Side-chain edits in a minibinder against a CBS domain-containing protein

The starting design is a 77-residue helical minibinder that rests mainly its second and third helices against the target, a CBS domain-containing protein. Every structure and binding outcome here is predicted by computation, and none is measured.

Target: MNIAFFLTPKEDVVCETLNSSMRQALERMEKYRYTAIPLIDNKGKYVGTLTEGDLLWKLKDTQEFNFKNTSKILLKEIPRHMNNKPVRINSNMEDLVSLAVNQNFVPVIDDNDVFIGIIKRSDIINYCYRELFDKNCNFTLNMR

Starting design: MSRKTRQLREQLAAVDAGDYRRAARLAHRYIKRNADDDDIAMKIFKVAHRNFFYPEQGGEPSVVRLLDEAIEEVRAL

The predicted pose of the binder on its target:
Amino acid sequence: MNIAFFLTPKEDVVCETLNSSMRQALERMEKYRYTAIPLIDNKGKYVGTLTEGDLLWKLKDTQEFNFKNTSKILLKEIPRHMNNKPVRINSNMEDLVSLAVNQNFVPVIDDNDVFIGIIKRSDIINYCYRELFDKNCNFTLNMR
Amino acid sequence: MSRKTRQLREQLAAVDAGDYRRAARLAHRYIKRNADDDDIAMKIFKVAHRNFFYPEQGGEPSVVRLLDEAIEEVRAL
Repeated sequence: MNIAFFLTPKEDVVCETLNSSMRQALERMEKYRYTAIPLIDNKGKYVGTLTEGDLLWKLKDTQEFNFKNTSKILLKEIPRHMNNKPVRINSNMEDLVSLAVNQNFVPVIDDNDVFIGIIKRSDIINYCYRELFDKNCNFTLNMR
Repeated sequence: MSRKTRQLREQLAAVDAGDYRRAARLAHRYIKRNADDDDIAMKIFKVAHRNFFYPEQGGEPSVVRLLDEAIEEVRAL
């Protein structure tokens, strides 16, 4: 099975660029209730994952605690402490699953490191659930 | 002509028309339906995605080569 089966393509992913403002990231995380979002550069390459924790610690390290100043802070100015590891779109299922154990989403890149989307842990689990229970359900019904 | 060949040709026609969003969606749908036979659609998806989001990169050698390979492989079907 090609891992692209699980792909949520970039068009459907909330992500930000390094030139986006801290305010924009805060608003998107709040609106979509995300605790982490992928970051890309101006050439579309995956550069890391921004977390609520990164934003919190940036606010704490700012001498004046003030949410109205967050529009002046660019995401490239925010240190990141956790970085979701990507897979290439041509990677096998074993590489994907090994990352999904510890990452709620796995960024997906092409051969030139361009970000093409994510694979959600939940989409892998939902597929496994359907395969497990649909096959068991069909086998049980056919036995009767 | 097989249904799979028609679907791949539709993807390439969308690329030729500059409708990269449509090409990417068609290619991704094809990949999801044809997991054991998706190499051509994967090339088309990569080309369409790059051109849709980063049109200035559409002429890069790696993107052009993927498109040329996809065209030749569809013709061989």

Helix 2 of the binder runs along the target's N-terminal stretch, from Ala4 to Glu11. Helix 3 covers the target's hydrophobic Leu7, Ile89 and Ile116 and reaches a polar loop bearing Asp110, Asp111 and Asn112. Each mutant carries one binder edit and is compared with the parent, meaning the best design so far.

Changing phenylalanine 45 to aspartate in helix 3 gives a mutant that scores far below the parent. The ring lies against the target's Leu7, and with aspartate the binder cannot be placed reliably. A short, charged side chain is probably a poor partner for this hydrophobic surface.

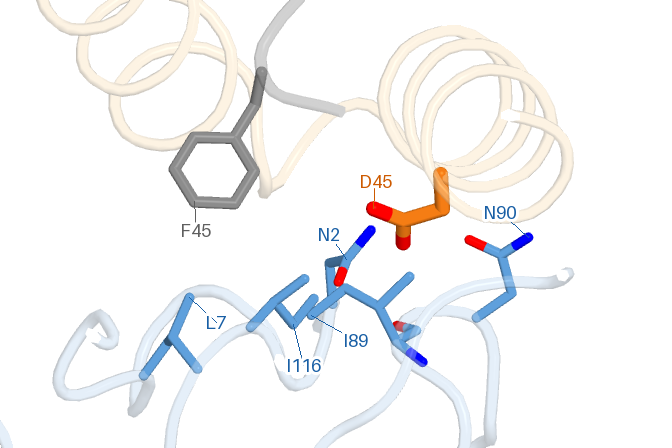
Phenylalanine 45 (gray) to aspartate (orange), overlaid on the parent's pose, with target Leu7, Ile89 and Ile116 in blue. Throughout, dashed lines are the polar contacts of just the one model drawn; some don't hold up in repeat predictions, and the text doesn't count them.

The edit of methionine 42 to leucine, also in helix 3, scores above the parent and is carried forward. Both side chains touch the target's Ile89, but the binder's His28 and Lys32 now gain hydrogen bonds to the target backbone at Leu7 and Phe5. The branched, less flexible leucine may let the neighboring helix settle more snugly.

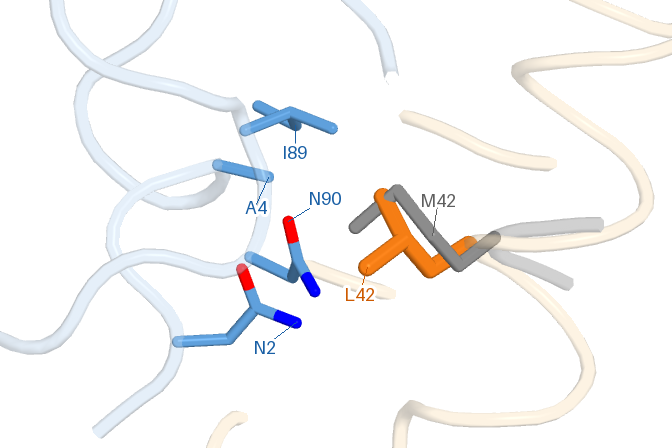
Methionine 42 to leucine, beside target Ala4 and Ile89.

In helix 4, serine 62 to histidine scores below the parent. Histidine keeps serine's hydrogen bond to the target's Asn112 and also presses against that residue, while the binder's Arg50 loses its own bond to Asn112. The added contact apparently does not repay the loss.

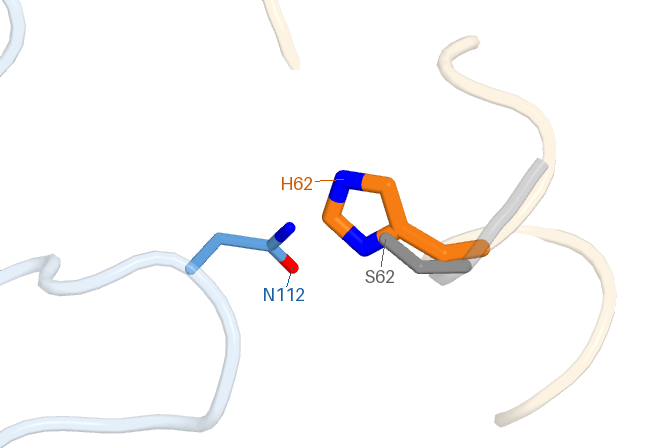
Serine 62 to histidine, beside target Asn112.

With histidine 28 to valine in helix 2, the mutant scores far below the parent. Histidine hydrogen-bonds to the target backbone at Ala4 and Leu7 and leans on Pro9. Valine's side chain can form no hydrogen bonds, which may be why no dependable binding arrangement emerges.

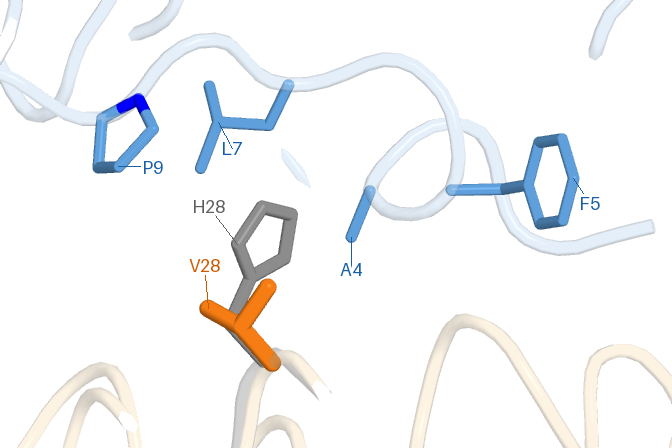
Histidine 28 to valine, overlaid on the parent's pose, with target Ala4, Leu7 and Pro9.

Editing leucine 42 to serine puts the score far below the parent's. Leucine supplies a nonpolar contact with the target's Ile89, whereas the serine mutant has no convincing placement. Serine is probably too small and too polar to cover this spot.

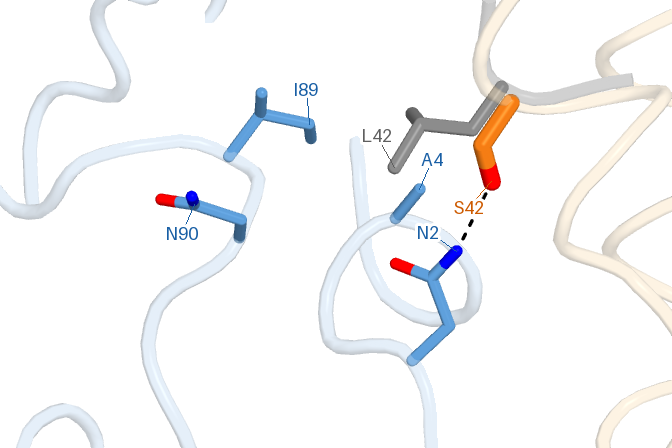
Leucine 42 to serine, near target Ala4 and Ile89.

At the end of helix 3, phenylalanine 53 to proline scores far below the parent. The ring rests on the target's Lys10 and Glu11, and with proline the modelled complex becomes uncertain. Proline removes that broad contact and, lacking a backbone amide hydrogen, may also distort the helix.

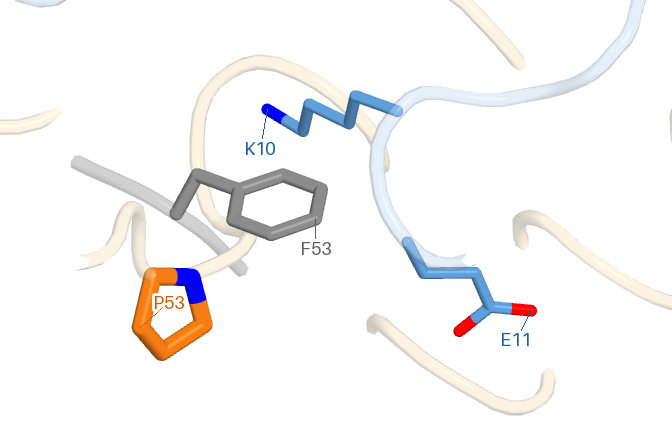
Phenylalanine 53 to proline, with target Lys10 and Glu11.

The mutant taking leucine 42 to tyrosine scores far below the parent. Leucine's fit against the target's Ile89 gives way to a complex that cannot be modelled with confidence. Since methionine is tolerated here, the likely difficulty is tyrosine's rigid bulk or its polar tip.

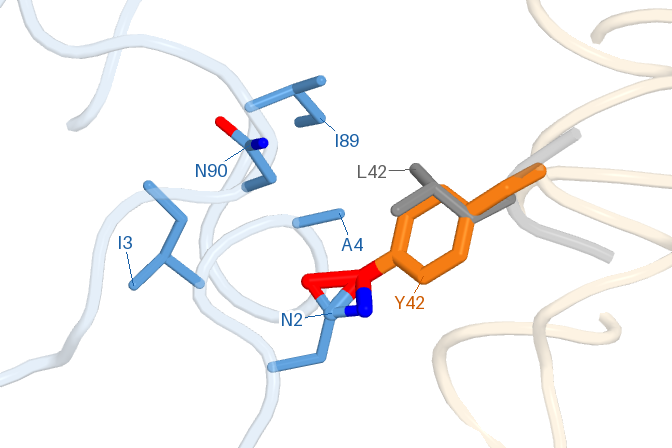
Leucine 42 to tyrosine, near target Ile3, Ala4 and Ile89.

Trimming leucine 42 to alanine also scores far below the parent, and leaves the binder's position unresolved. Alanine is nonpolar, but its methyl group probably cannot reach the target's Ile89. Taken together, the variants suggest that this site needs a medium-sized hydrophobic side chain.

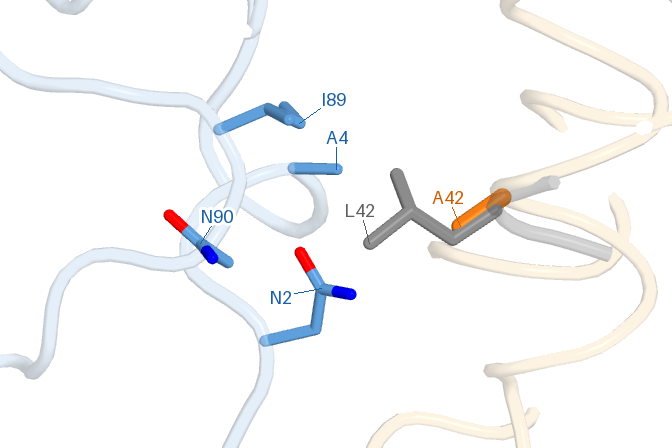
Leucine 42 to alanine, near target Ala4 and Ile89.

In helix 3, arginine 50 to serine scores far below the parent. Arginine makes a salt bridge with the target's Asp110, hydrogen-bonds to Asn112 and lies against Val114. Serine has neither the charge nor the length for these jobs, a plausible reason that the mutant finds no clear seat on the target.

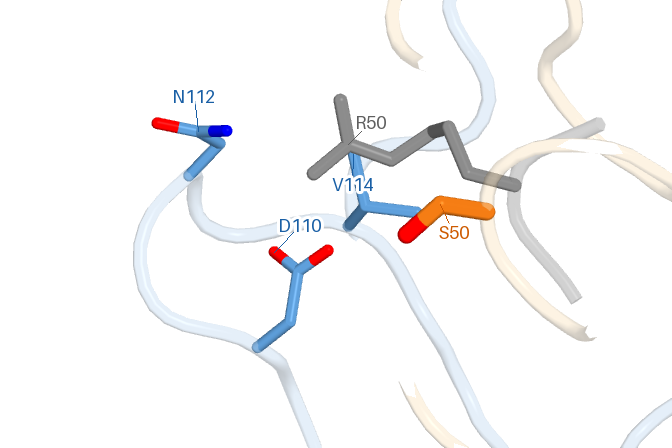
Arginine 50 to serine, with target Asp110, Asn112 and Val114.

Changing isoleucine 31 to tryptophan in helix 2 yields a score far below the parent's. Isoleucine touches the target's Ala4, and tryptophan extends to Leu7 and Ile89 as well, but the binder's Lys32 loses its bond to the backbone of target Phe5. The large ring may wedge the surfaces apart, so touching more residues need not mean a better fit.

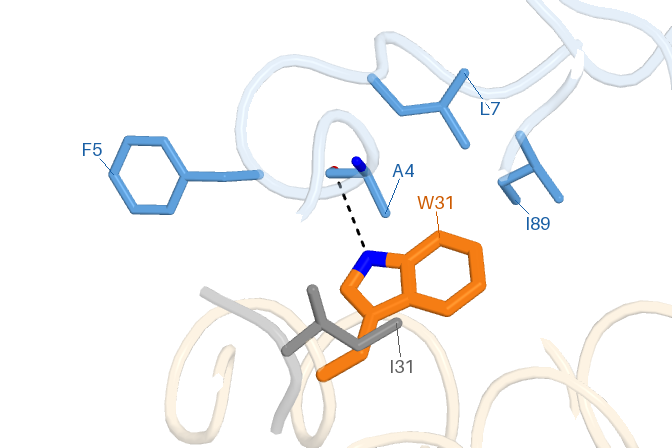
Isoleucine 31 to tryptophan, with target Ala4, Phe5, Leu7 and Ile89.

The edit of arginine 50 to aspartate scores far below the parent. Arginine's hold on the target's Asp110, Asn112 and Val114 is gone, aspartate makes no lasting contact, and the binder sits differently. Repulsion from the acidic loop may contribute, although the serine mutant suggests that losing arginine is damaging enough.

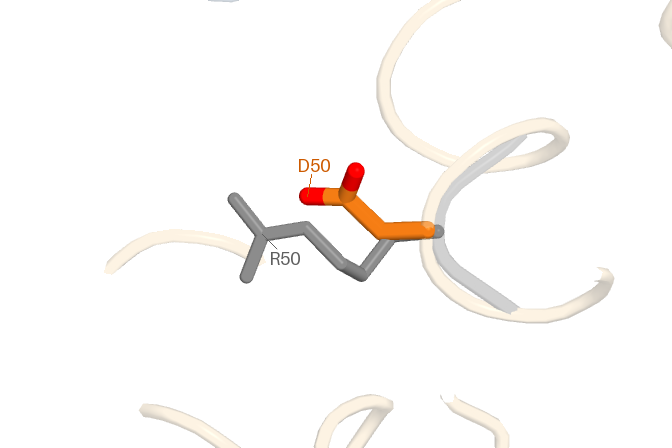
Arginine 50 to aspartate, with the parent overlaid on the mutant's pose.

In helix 2, arginine 25 to lysine scores about level with the parent, which is retained. The salt bridge to the target's Glu11 dwindles to a glancing contact, and the binder's Lys32 loses its bond to the backbone of target Phe5. This bridge seems dispensable, perhaps because the binder's Arg21 also pairs with Glu11.

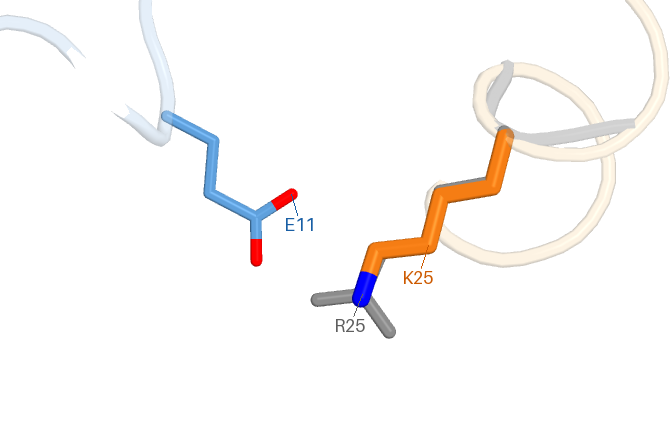
Arginine 25 to lysine, beside target Glu11.

One helical turn away, arginine 21 to tyrosine scores far below the parent. Tyrosine still touches the target's Glu11 but cannot form arginine's salt bridge. The binder's Arg25 picks up a bridge to target Asp12, while its Lys32 and His49 lose bonds to the target backbone at Phe5 and Phe115. The charge pair at position 21 may therefore help align the whole interface.

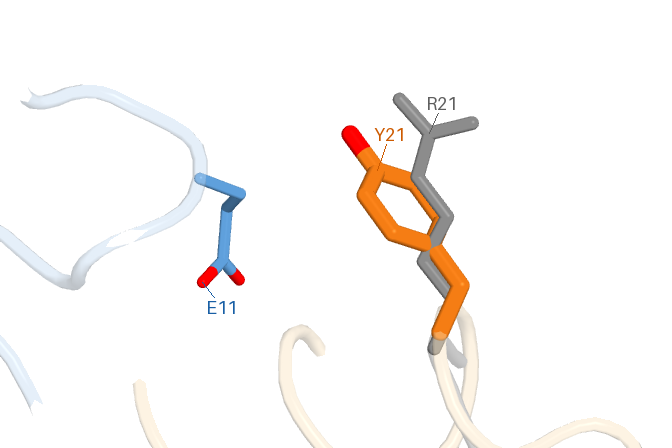
Arginine 21 to tyrosine, beside target Glu11.

Near the start of helix 3, aspartate 38 to serine scores above the parent, and this mutant takes its place. Serine keeps the hydrogen bond to the target's Asn2 with less bulk. Ala35, in the adjoining binder loop, now nestles against target Met1 and Phe5 and forms a backbone-to-backbone hydrogen bond with Asn2. The smaller residue probably lets this loop draw closer.

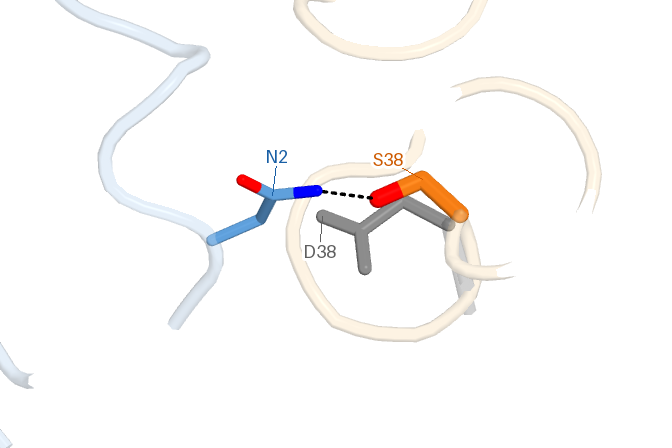
Aspartate 38 to serine, beside target Asn2.

With serine 38 to lysine, the mutant scores far below the parent. Lysine lies against the target's Asn2 without the hydrogen bond, and the binder's Ala35 loses its contacts with Met1, Asn2 and Phe5. This fits the idea that a long side chain holds the loop away.

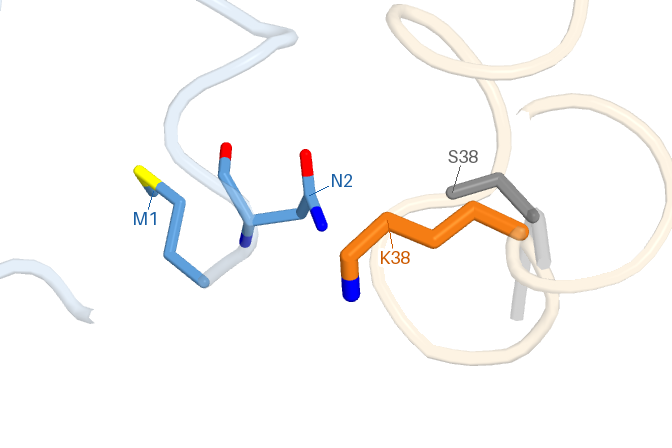
Serine 38 to lysine, with target Met1 and Asn2.

Changing serine 62 to tyrosine leaves the score about even with the parent's, so serine stays. In place of serine's bond to the target's Asn112, tyrosine spreads over Asp110, Asp111 and Asn112 and hydrogen-bonds to Asp111. As with histidine, the binder's Arg50 loses its bond to Asn112, but here the wider contacts may offset the cost.

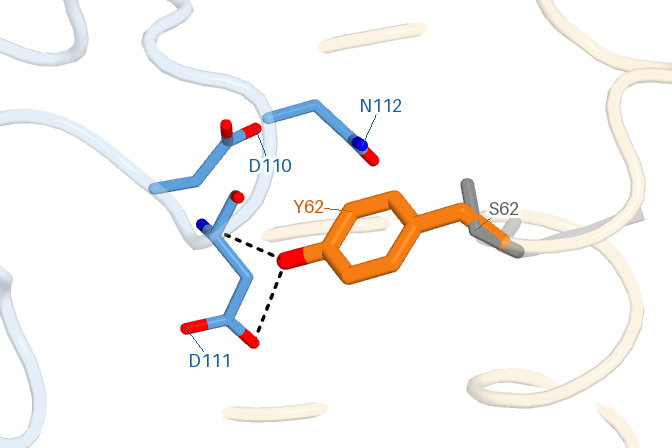
Serine 62 to tyrosine, with target Asp110, Asp111 and Asn112.

The mutant taking serine 38 to phenylalanine scores below the parent. The ring trades the hydrogen bond to the target's Asn2 for packing against Asn2, Ala4 and Phe5, and the binder's Leu42 and Phe45 gain contacts with target Ala4 and Pro9. However, binder His28 loses its bond to Ala4 and its packing against Leu7, and binder Ala35 parts from Met1. A small polar residue seems to suit this corner better.

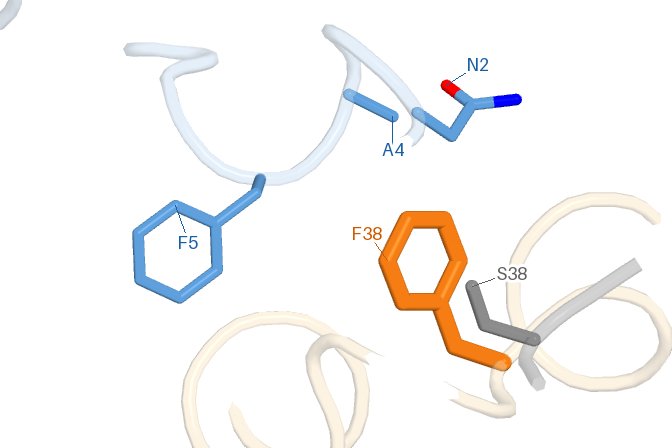
Serine 38 to phenylalanine, with target Asn2, Ala4 and Phe5.

In the loop between helices 2 and 3, alanine 35 to leucine scores below the parent. Leucine still touches the target's Phe5 but gives up Met1 and the backbone bond with Asn2. Two backbones must come close to pair, and the larger side chain probably prevents that.

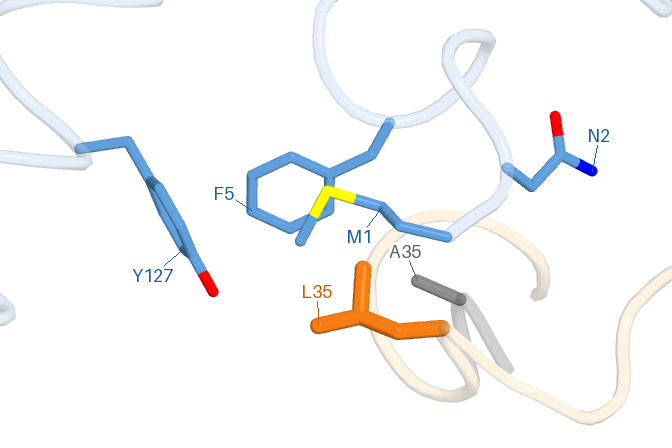
Alanine 35 to leucine, with target Met1, Asn2, Phe5 and Tyr127.

In helix 3, lysine 46 to leucine scores above the parent and is kept. Lysine hydrogen-bonds to the target's Asn90 and forms a salt bridge with Asp111, whereas leucine settles against Ile89 and Ile116. The binder's His28 loses its bond to target Ala4 and its packing against Leu7. Covering the isoleucines apparently outweighs these losses, perhaps because water competes for exposed polar contacts.

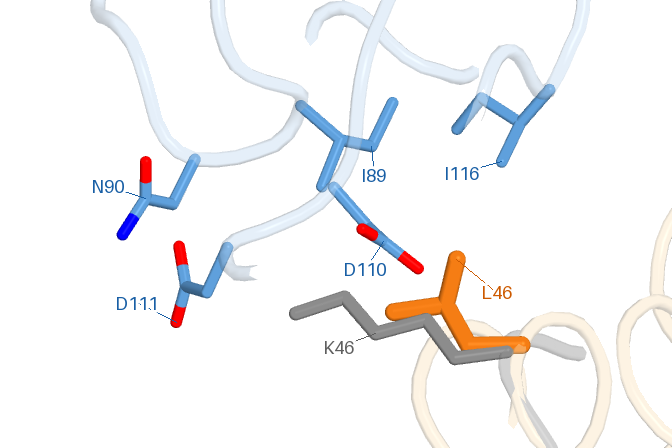
Lysine 46 to leucine, with target Ile89, Asn90, Asp111 and Ile116.

The best design combines methionine 42 to leucine, aspartate 38 to serine and lysine 46 to leucine. It scores far above the starting design, and its interface is predicted with confidence.

Final design: MSRKTRQLREQLAAVDAGDYRRAARLAHRYIKRNADDSDIALKIFLVAHRNFFYPEQGGEPSVVRLLDEAIEEVRAL

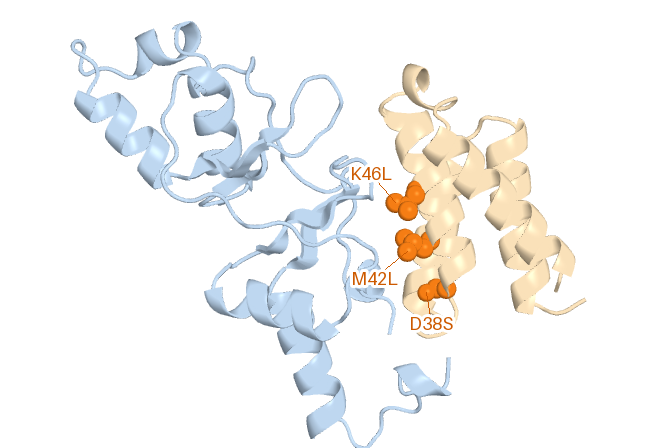
The final complex, with the target pale blue, the binder pale orange and the side chains that differ from the start as orange spheres.

Against this target, the predictions favor a hydrophobic center on helix 3, with leucines at binder positions 42 and 46 and phenylalanine at 45 covering the target's Leu7, Pro9, Ile89 and Ile116. Around it, they favor Phe53 against target Lys10 and Glu11, His28 bonded to the target backbone, and arginines at 21 and 50 paired with target Glu11 and Asp110. Beside the target's N-terminus, the small Ala35 and the small, hydrogen-bonding Ser38 give the best modelled fit.

Binder position 25 tolerates lysine, and position 62 tolerates tyrosine but fares worse with histidine. The predictions argue against added bulk at 31, 35 or 38, a tiny side chain or tyrosine at 42, aspartate at 45, proline at 53, and edits that give up the polar contacts of Arg21, His28 or Arg50.